The target is a GGDEF (diguanylate cyclase) domain-containing protein from Arboricoccus pini. Its site combines helices, a stretch of strand and neighboring loops, and the binder is a nanobody.

Target sequence: MHFFAFYDVLTGLPNRRLFLEKLLQSLEHARVINGMVAVLLLDLDRFRLINESLGFATGDQVLSAVAGRLVAQLGEQETTARLSSDEFIILVPNVGSVEAAGKMARHLLETIRSGLVLADHELSL

Starting nanobody: QVQLVESGGGLVQPGGSLRLSCAASGFTGIIYLMGWYRQAPGKQRELVARFDILGSTNYADSVKGRFTISGDNAKNTVYLQMNSLKPEDTAVYYCNAVTISPGFVVRVYDYWGQGTQVTVSS

Predicted structure:
């Protein structure tokens, strides 16, 4: 496997390409079991300001910290990817209910905001 | 709701060609798989060809090199070009679309057309 073809160099997270491949696998499984998949999008509202005020090295540290918190908070079943400079996306391949997915999203946001400057996010497909 | 309308079936001699079309309409989400299945009398429905939104294709071994699946994103249409047709290709051909619902919690829905008859006889 070519690491750079599937992974973000800064954070070590899957990139968009690997995320989409994992998403297609999860959707096929959900089709078979008549299940549900959740996709969460996280935007860092003030990331540009961090780069401008504190430099790109600090910005890179923030991105790595966010990546680490996401991975630590999520299990092996979930996939976290970095889509762009300030966007992360999370795949939850088998959710029990809409309510459970919403609770997970709120908990994740609260954990990431602790000690970091993060923006609110909206999930969309 | 999603409607799948097949066309292009018919009667053809062995070695001939047909082009099937399937137009999708009425969807509220994203179609992430589209393809063709076929069912001959007394047999199970089998995959013929399909593709996904990443451009990956999958063909049954019995049609590789003879059939080509393609899509037209502007028209939400998938085509099956069938060349070098054999009597064994005689079947009802069904269009299949697999969609995902809008929103952050996603359900998968599976849709089928009514089918179009392809008959290859000498």
């Amino acid at each position: 496997m070519h690491f750079f073809a599937f992974y973000d160099v800064l954070t070590g997270l899957p990139n968009r390409r690997l995320f989409l491949e994992k998403l297609l696998q999860s959707l096929e499984h959900a089709r078979v079991i008549n299940g549900m998949v959740a996709v969460l999008l996280l935007d860092l509202d003030r990331f540009r300001l961090i780069n401008e005020s504190l430099g790109f090295a600090t910005g890179d540290q923030v991105l790595s910290a966010v990546a680490g918190r996401l991975v630590a908070q999520l299990g092996e079943q979930e996939t976290t990817a970095r889509l762009s400079s300030d966007e992360f996306i999370i795949l939850v391949p088998n959710v029990g209910s809409v309510e459970a997915a919403g609770k997970m999203a709120r908990h994740l946001l609260e954990t990431i905001r602790s000690g970091l400057v993060l923006a609110d996010h909206e999930l969309s497909l | 709701q999603v409607q799948l309308v097949e066309s292009g079936g018919g009667l053809v001699q062995p070695g001939g060609s047909l082009r099937l079309s399937c137009a999708a309409s009425g969807f509220t989400g994203i179609i992430y798989l589209m393809g063709w299945y076929r069912q001959a009398p007394g047999k199970q429905r089998e995959l013929v060809a399909r593709f996904d939104i990443l451009g990956s294709t999958n063909y049954a071994d019995s049609v590789k090199g003879r059939f080509t699946i393609s899509g037209d994103n502007a028209k939400n249409t998938v085509y099956l070009q069938m060349n070098s047709l054999k009597p064994e290709d005689t079947a009802v051909y069904y269009c299949n679309a697999v969609t995902i619902s809008p929103g952050f919690v996603v359900r998968v829905y599976d849709y089928w057309g009514q089918g179009t008859q392809v008959t290859v006889s000498s």

Residues are numbered sequentially along each chain, not by an antibody scheme. The structures and binding effects here are a prediction model's presumably sensible guesses, and none is measured. Each trial is compared with the working design, the best so far, which at first is the starting nanobody.

## Trial 1: F104L

Binder F104, in CDR3, forms a backbone hydrogen bond with target V39 and rests against target L40 and A101. What does F104L do?

Prediction: The variant ranks worse and cannot be placed reliably on the target. Leucine is still hydrophobic, but may not fill the space the ring occupies.

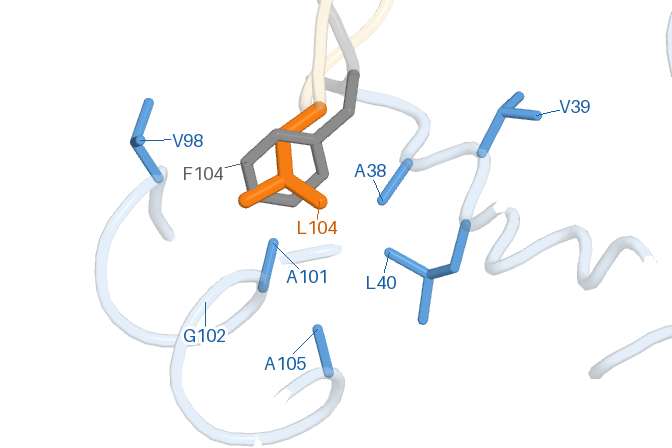
F104L near target V39, L40 and A101, with the old side chain gray, the new one orange and target residues blue. Here and below, any dashes link polar atoms that lie close in one sampled model; some don't hold up in repeat predictions, and the text doesn't count them.

## Trial 2: Y32M

In CDR1, binder Y32 lies against the target's helical L24 and L27. How does Y32M fare?

Prediction: Predicted binding is reduced, and the new contacts are uncertain. A flexible methionine may cover these leucines less well than a flat ring.

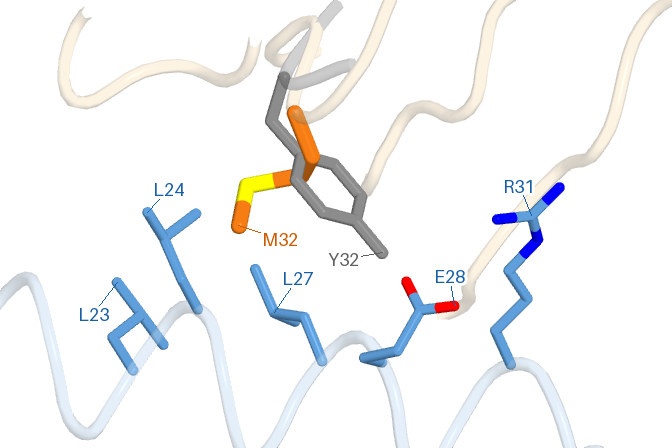
Y32M overlaid on the earlier pose, near target L24, L27 and E28.

## Trial 3: N96E

Binder N96, in CDR3, only grazes target R31. What follows when N96E puts a negative charge there?

Prediction: Predicted binding is essentially unchanged, and N96 stays. Glutamate forms a salt bridge with R31, but the cost of drawing both charges out of water may cancel the gain.

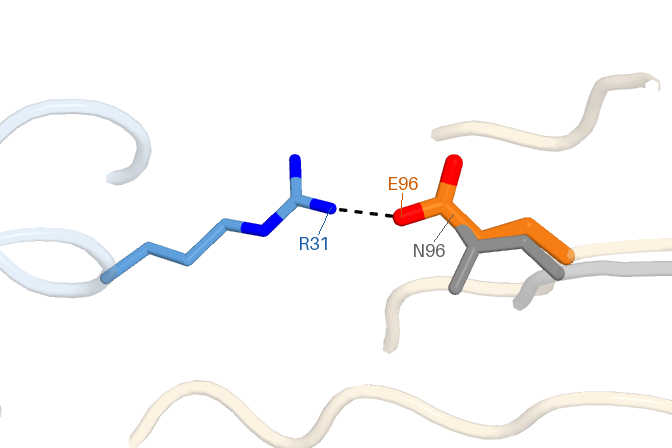
N96E beside target R31.

## Trial 4: G103I

Binder G103, in CDR3, has no lasting contact with the target. What comes of adding a side chain with G103I?

Prediction: It scores below the working design, with no dependable binding geometry. The loop may need a backbone bend that glycine allows, or may lack room for isoleucine.

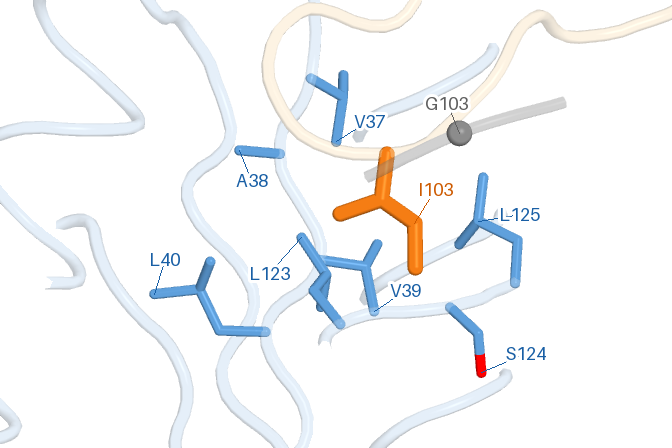
G103I overlaid on the earlier pose, near target V37 to L40 and L123 to L125.

## Trial 5: G103V

What about G103V, which replaces the same noncontacting glycine with a side chain one carbon smaller than isoleucine?

Prediction: This also ranks worse, and its placement is unclear. Both replacements branch next to the backbone, so both could restrict the loop's shape.

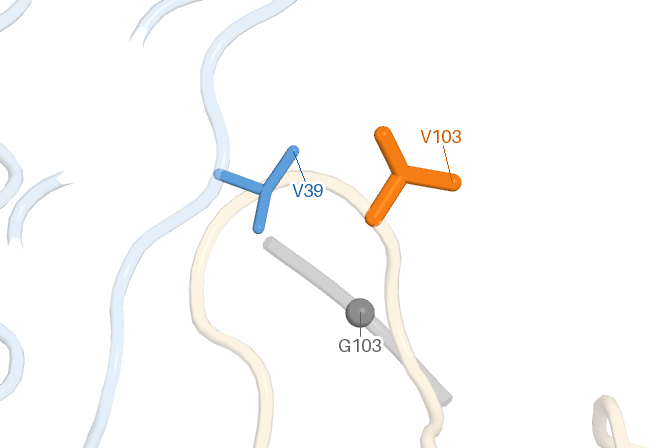
G103V near target V39.

## Trial 6: F104I

How does the binder respond to F104I, at the position that pairs with target V39 and touches L40 and A101?

Prediction: Predicted binding is reduced, and no trustworthy arrangement emerges. Together with the leucine result, this suggests that the ring's size or flatness matters beyond hydrophobicity alone.

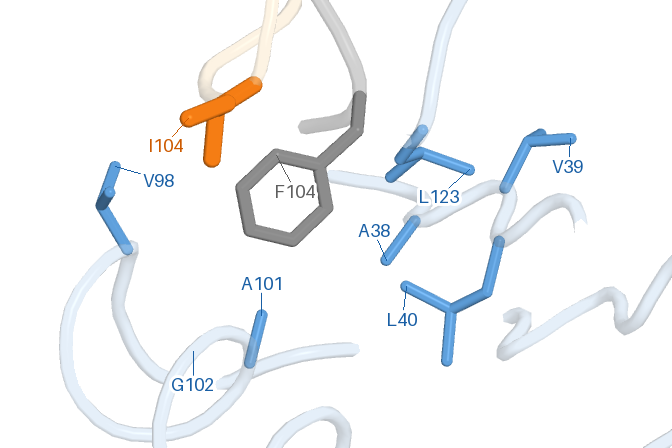
F104I overlaid on the earlier pose, near target V39, L40 and A101.

## Trial 7: D110V

Binder D110, in CDR3, forms a salt bridge with target R31. What happens with the uncharged D110V?

Prediction: The design ranks worse, with its position on the target in doubt. Valine cannot form the salt bridge, which is the likely cost.

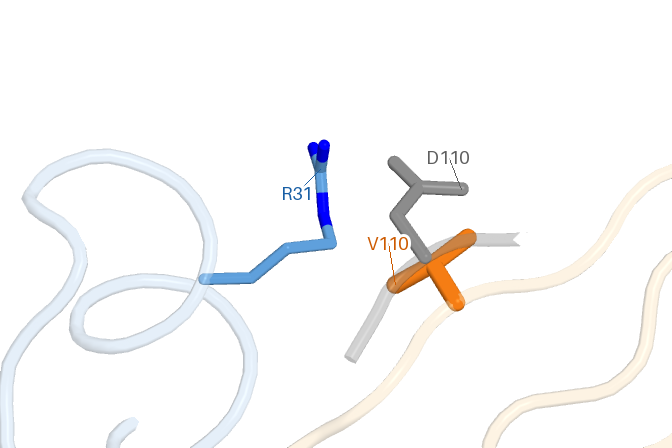
D110V beside target R31.

## Trial 8: V98W

The binder's V98, in CDR3, sits against target R31. What is the effect of a broad aromatic side chain, V98W?

Prediction: It scores below the working design, and its contacts cannot be assigned with confidence. Tryptophan can stack on arginine, but here it may be too bulky.

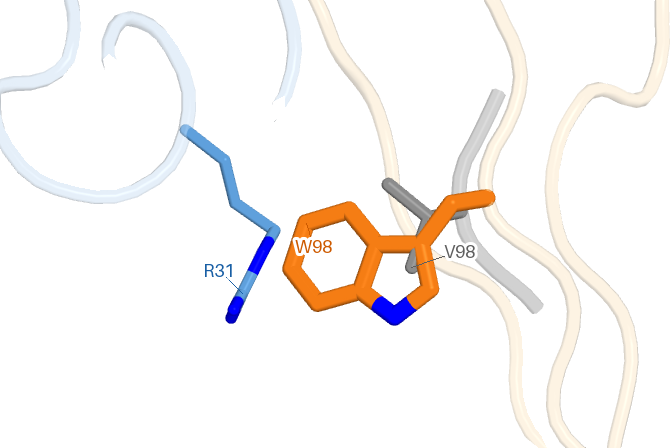
Binder V98W beside target R31.

## Trial 9: I53Y

In CDR2, binder I53 just brushes target L24. Where does I53Y leave the design?

Prediction: It ranks far better and becomes the working design. Y53 lies against target L20 and L24 and hydrogen-bonds to their backbone, while binder Y32 gains a hydrogen bond to target E28. Tyrosine probably suits this helix by offering a ring for the leucines and a hydroxyl for the backbone.

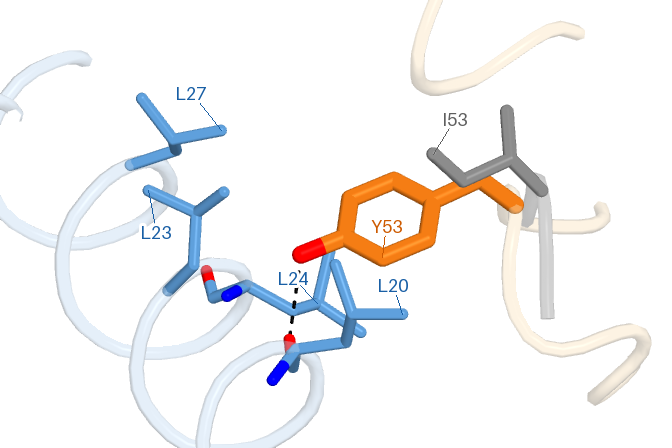
I53Y with target L20, L23, L24 and L27.

## Trial 10: V105L+R107Y+V108D+D110W

In the binder's CDR3, V105 touches target M36 and V98, R107 touches target M36, V108 meets target L27 and R31, and D110 pairs with R31. What does V105L+R107Y+V108D+D110W do?

Prediction: Predicted binding is greatly reduced, leaving no reliable picture of the complex. Losing the D110 salt bridge and putting a charge beside target L27 are plausible causes, but this trial cannot single out one change.

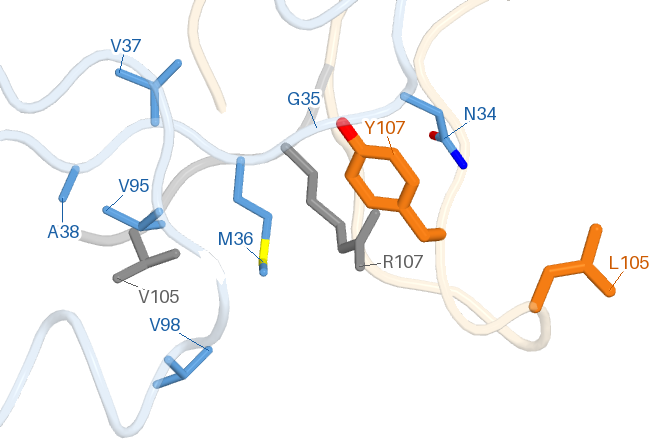
R107Y and V105L overlaid on the earlier pose, near target N34 to A38, V95 and V98.

## Trial 11: V105M

Binder V105 nestles against target M36 and V98. How does a longer side chain, V105M, compare?

Prediction: It ranks worse. Methionine keeps both neighbors and also reaches target A38 and V95, so the contacts alone do not explain the drop.

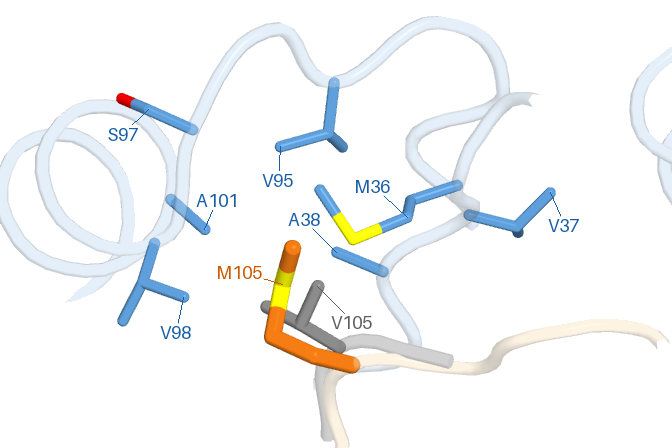
V105M among target M36, A38, V95 and V98.

## Trial 12: L33E

Binder L33, in CDR1, makes glancing contact with target E28 and R31. What results from L33E?

Prediction: The variant scores far below the working design. Glutamate forms a salt bridge with R31 but sits near the negative E28, and binder Y32 loses its hydrogen bond to E28. Repulsion and the lost bond probably outweigh the new pairing.

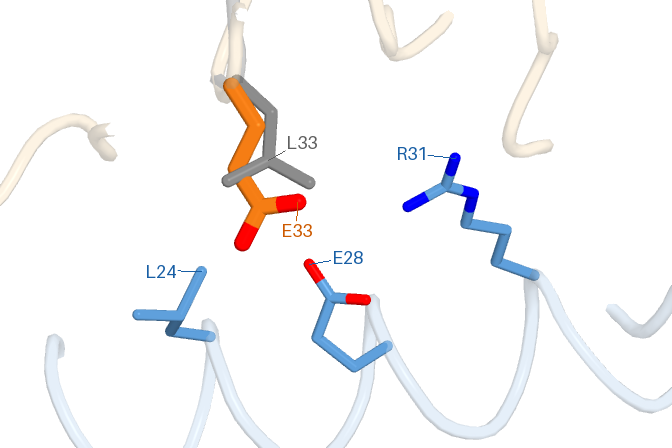
L33E with target L24, E28 and R31.

## Trial 13: N96D

In the working design, binder N96 now hydrogen-bonds to target R31. What about N96D, similar in shape but charged?

Prediction: Predicted binding is reduced, although a salt bridge to R31 forms. Neither acid tried here improves on asparagine, and the shorter aspartate may have less freedom than glutamate to position its charge.

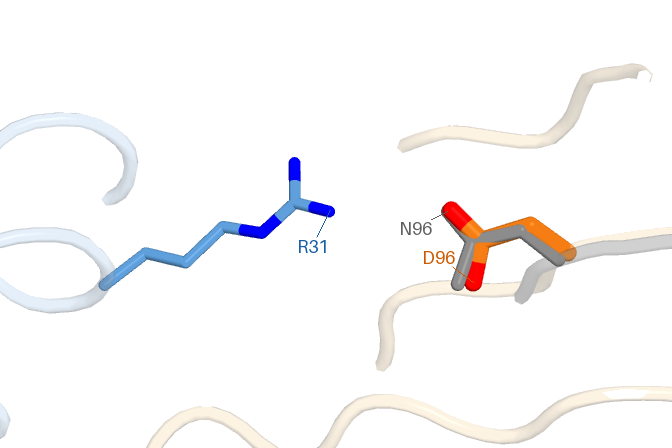
N96D beside target R31.

## Trial 14: V106L

Binder V106, in CDR3, shares a backbone hydrogen bond with target V37. What does the extra carbon of V106L bring?

Prediction: Predicted binding is improved, and V106L joins I53Y in the working design. Leucine keeps the backbone bond and reaches target L27, probably helping by engaging the target's strand and helix at once.

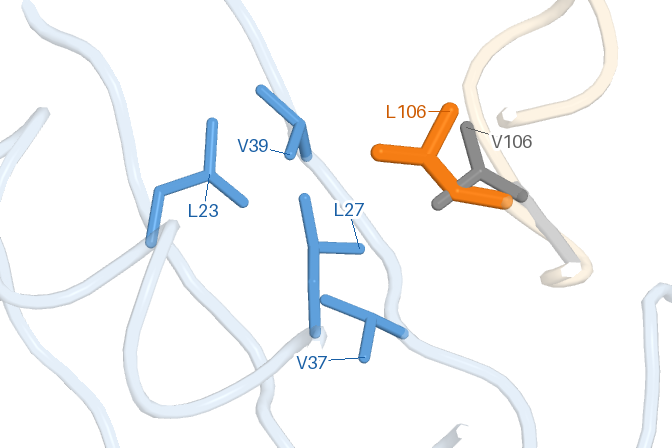
V106L with target L23, L27, V37 and V39.

## Trial 15: L54H

Binder L54, in CDR2, now leans on target L20, E21 and L24. How does L54H turn out?

Prediction: It ranks far worse, and how it would sit on the target is unresolved. The more polar histidine is probably a poor match for this leucine-rich surface.

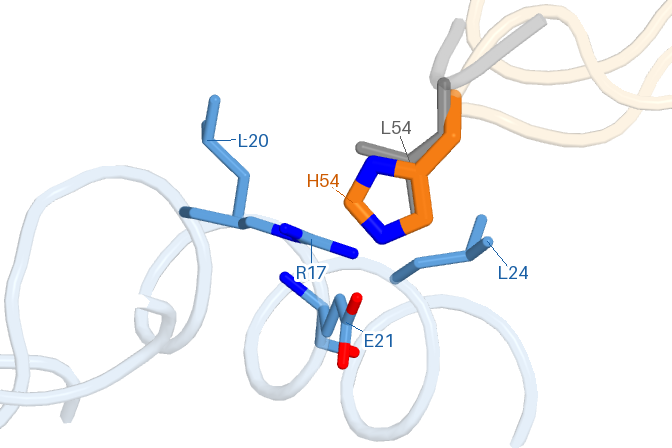
L54H overlaid on the earlier pose, near target R17, L20, E21 and L24.

## Trial 16: V105F

Binder V105 still contacts target M36 and V98. What happens when V105F introduces a ring?

Prediction: Predicted binding is sharply reduced. Phenylalanine keeps those contacts and adds target A38 and A101, but binder F104 loses its hold on target L40 and A101. The new ring seems to displace its neighbor, and the methionine result also fits a position that tolerates bulk poorly.

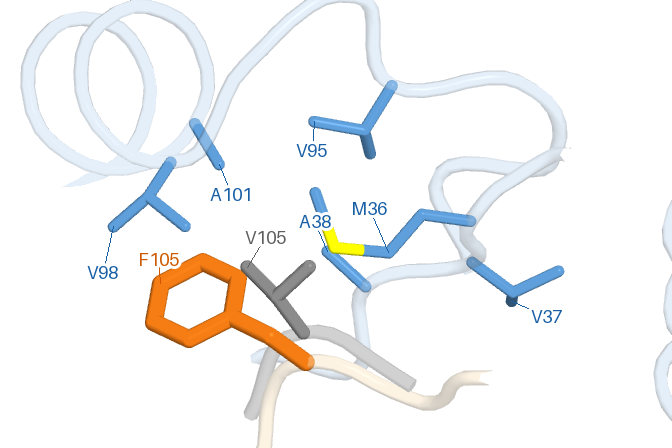
V105F among target M36, A38, V98 and A101.

## Trial 17: R50T+G55D+V98A+R107K

In the binder's CDR2, R50 now forms a salt bridge with target E28 but lies near the positive target R31, and G55 has no stable contact. In CDR3, binder V98 touches target R31 and R107 touches target M36. What does R50T+G55D+V98A+R107K do?

Prediction: It scores above the working design, and all four changes are kept. T50 and D55 make no persistent target contact, A98 still meets R31, and K107 only skims target N34, G35 and M36. Binder Y32 loses a hydrogen bond to the backbone of target L27, and binder L54 loses contact with target L24. Relief of the repulsion between R50 and R31 may outweigh the losses, but none of these changes is tested alone.

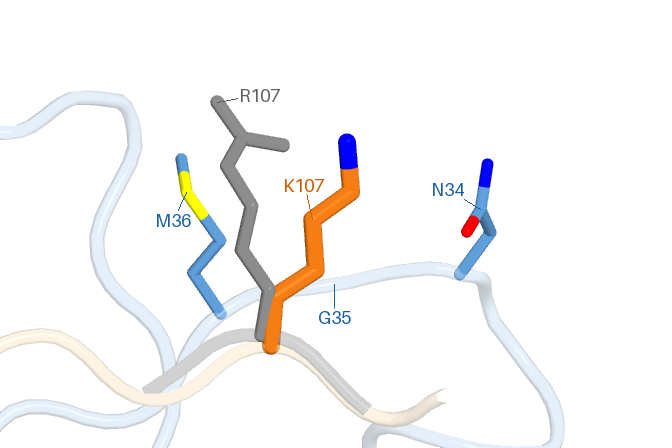
R107K near target N34, G35 and M36.

## The resulting design

The best design overall carries R50T+I53Y+G55D+V98A+V106L+R107K. It ranks far better than the start, and its interface is predicted with moderate confidence.

Final sequence: QVQLVESGGGLVQPGGSLRLSCAASGFTGIIYLMGWYRQAPGKQRELVATFDYLDSTNYADSVKGRFTISGDNAKNTVYLQMNSLKPEDTAVYYCNAATISPGFVLKVYDYWGQGTQVTVSS

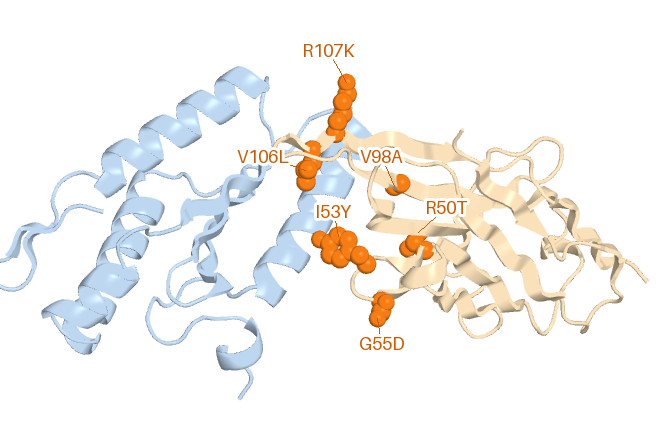
The whole final complex, with the target pale blue, the binder pale orange and side chains that differ from the start as orange spheres.

## What does this target want from a binder?

Over target L20, L24 and L27, the predictions favor aromatic and hydrophobic cover from binder Y32, Y53 and L54, with the tyrosines adding hydrogen bonds. Binder I100 and V108 also touch this helix, though neither is tested alone. Along the target's strand, the predictions favor backbone pairing with V37 and V39 by a CDR3 with glycine at 103, phenylalanine at 104, a compact valine at 105 and leucine at 106. Around target R31, they favor binder D110 for the salt bridge, a neutral N96 and a small residue at 98.

The changes to avoid in the binder are replacing the rings at 32 and 104 with nonaromatic side chains, adding bulk at 98, 103 or 105, placing histidine at 54, removing the charge at 110, and putting an acid at 33 beside target E28. An extra contact or salt bridge does not by itself improve predicted binding, especially when it disturbs a neighbor.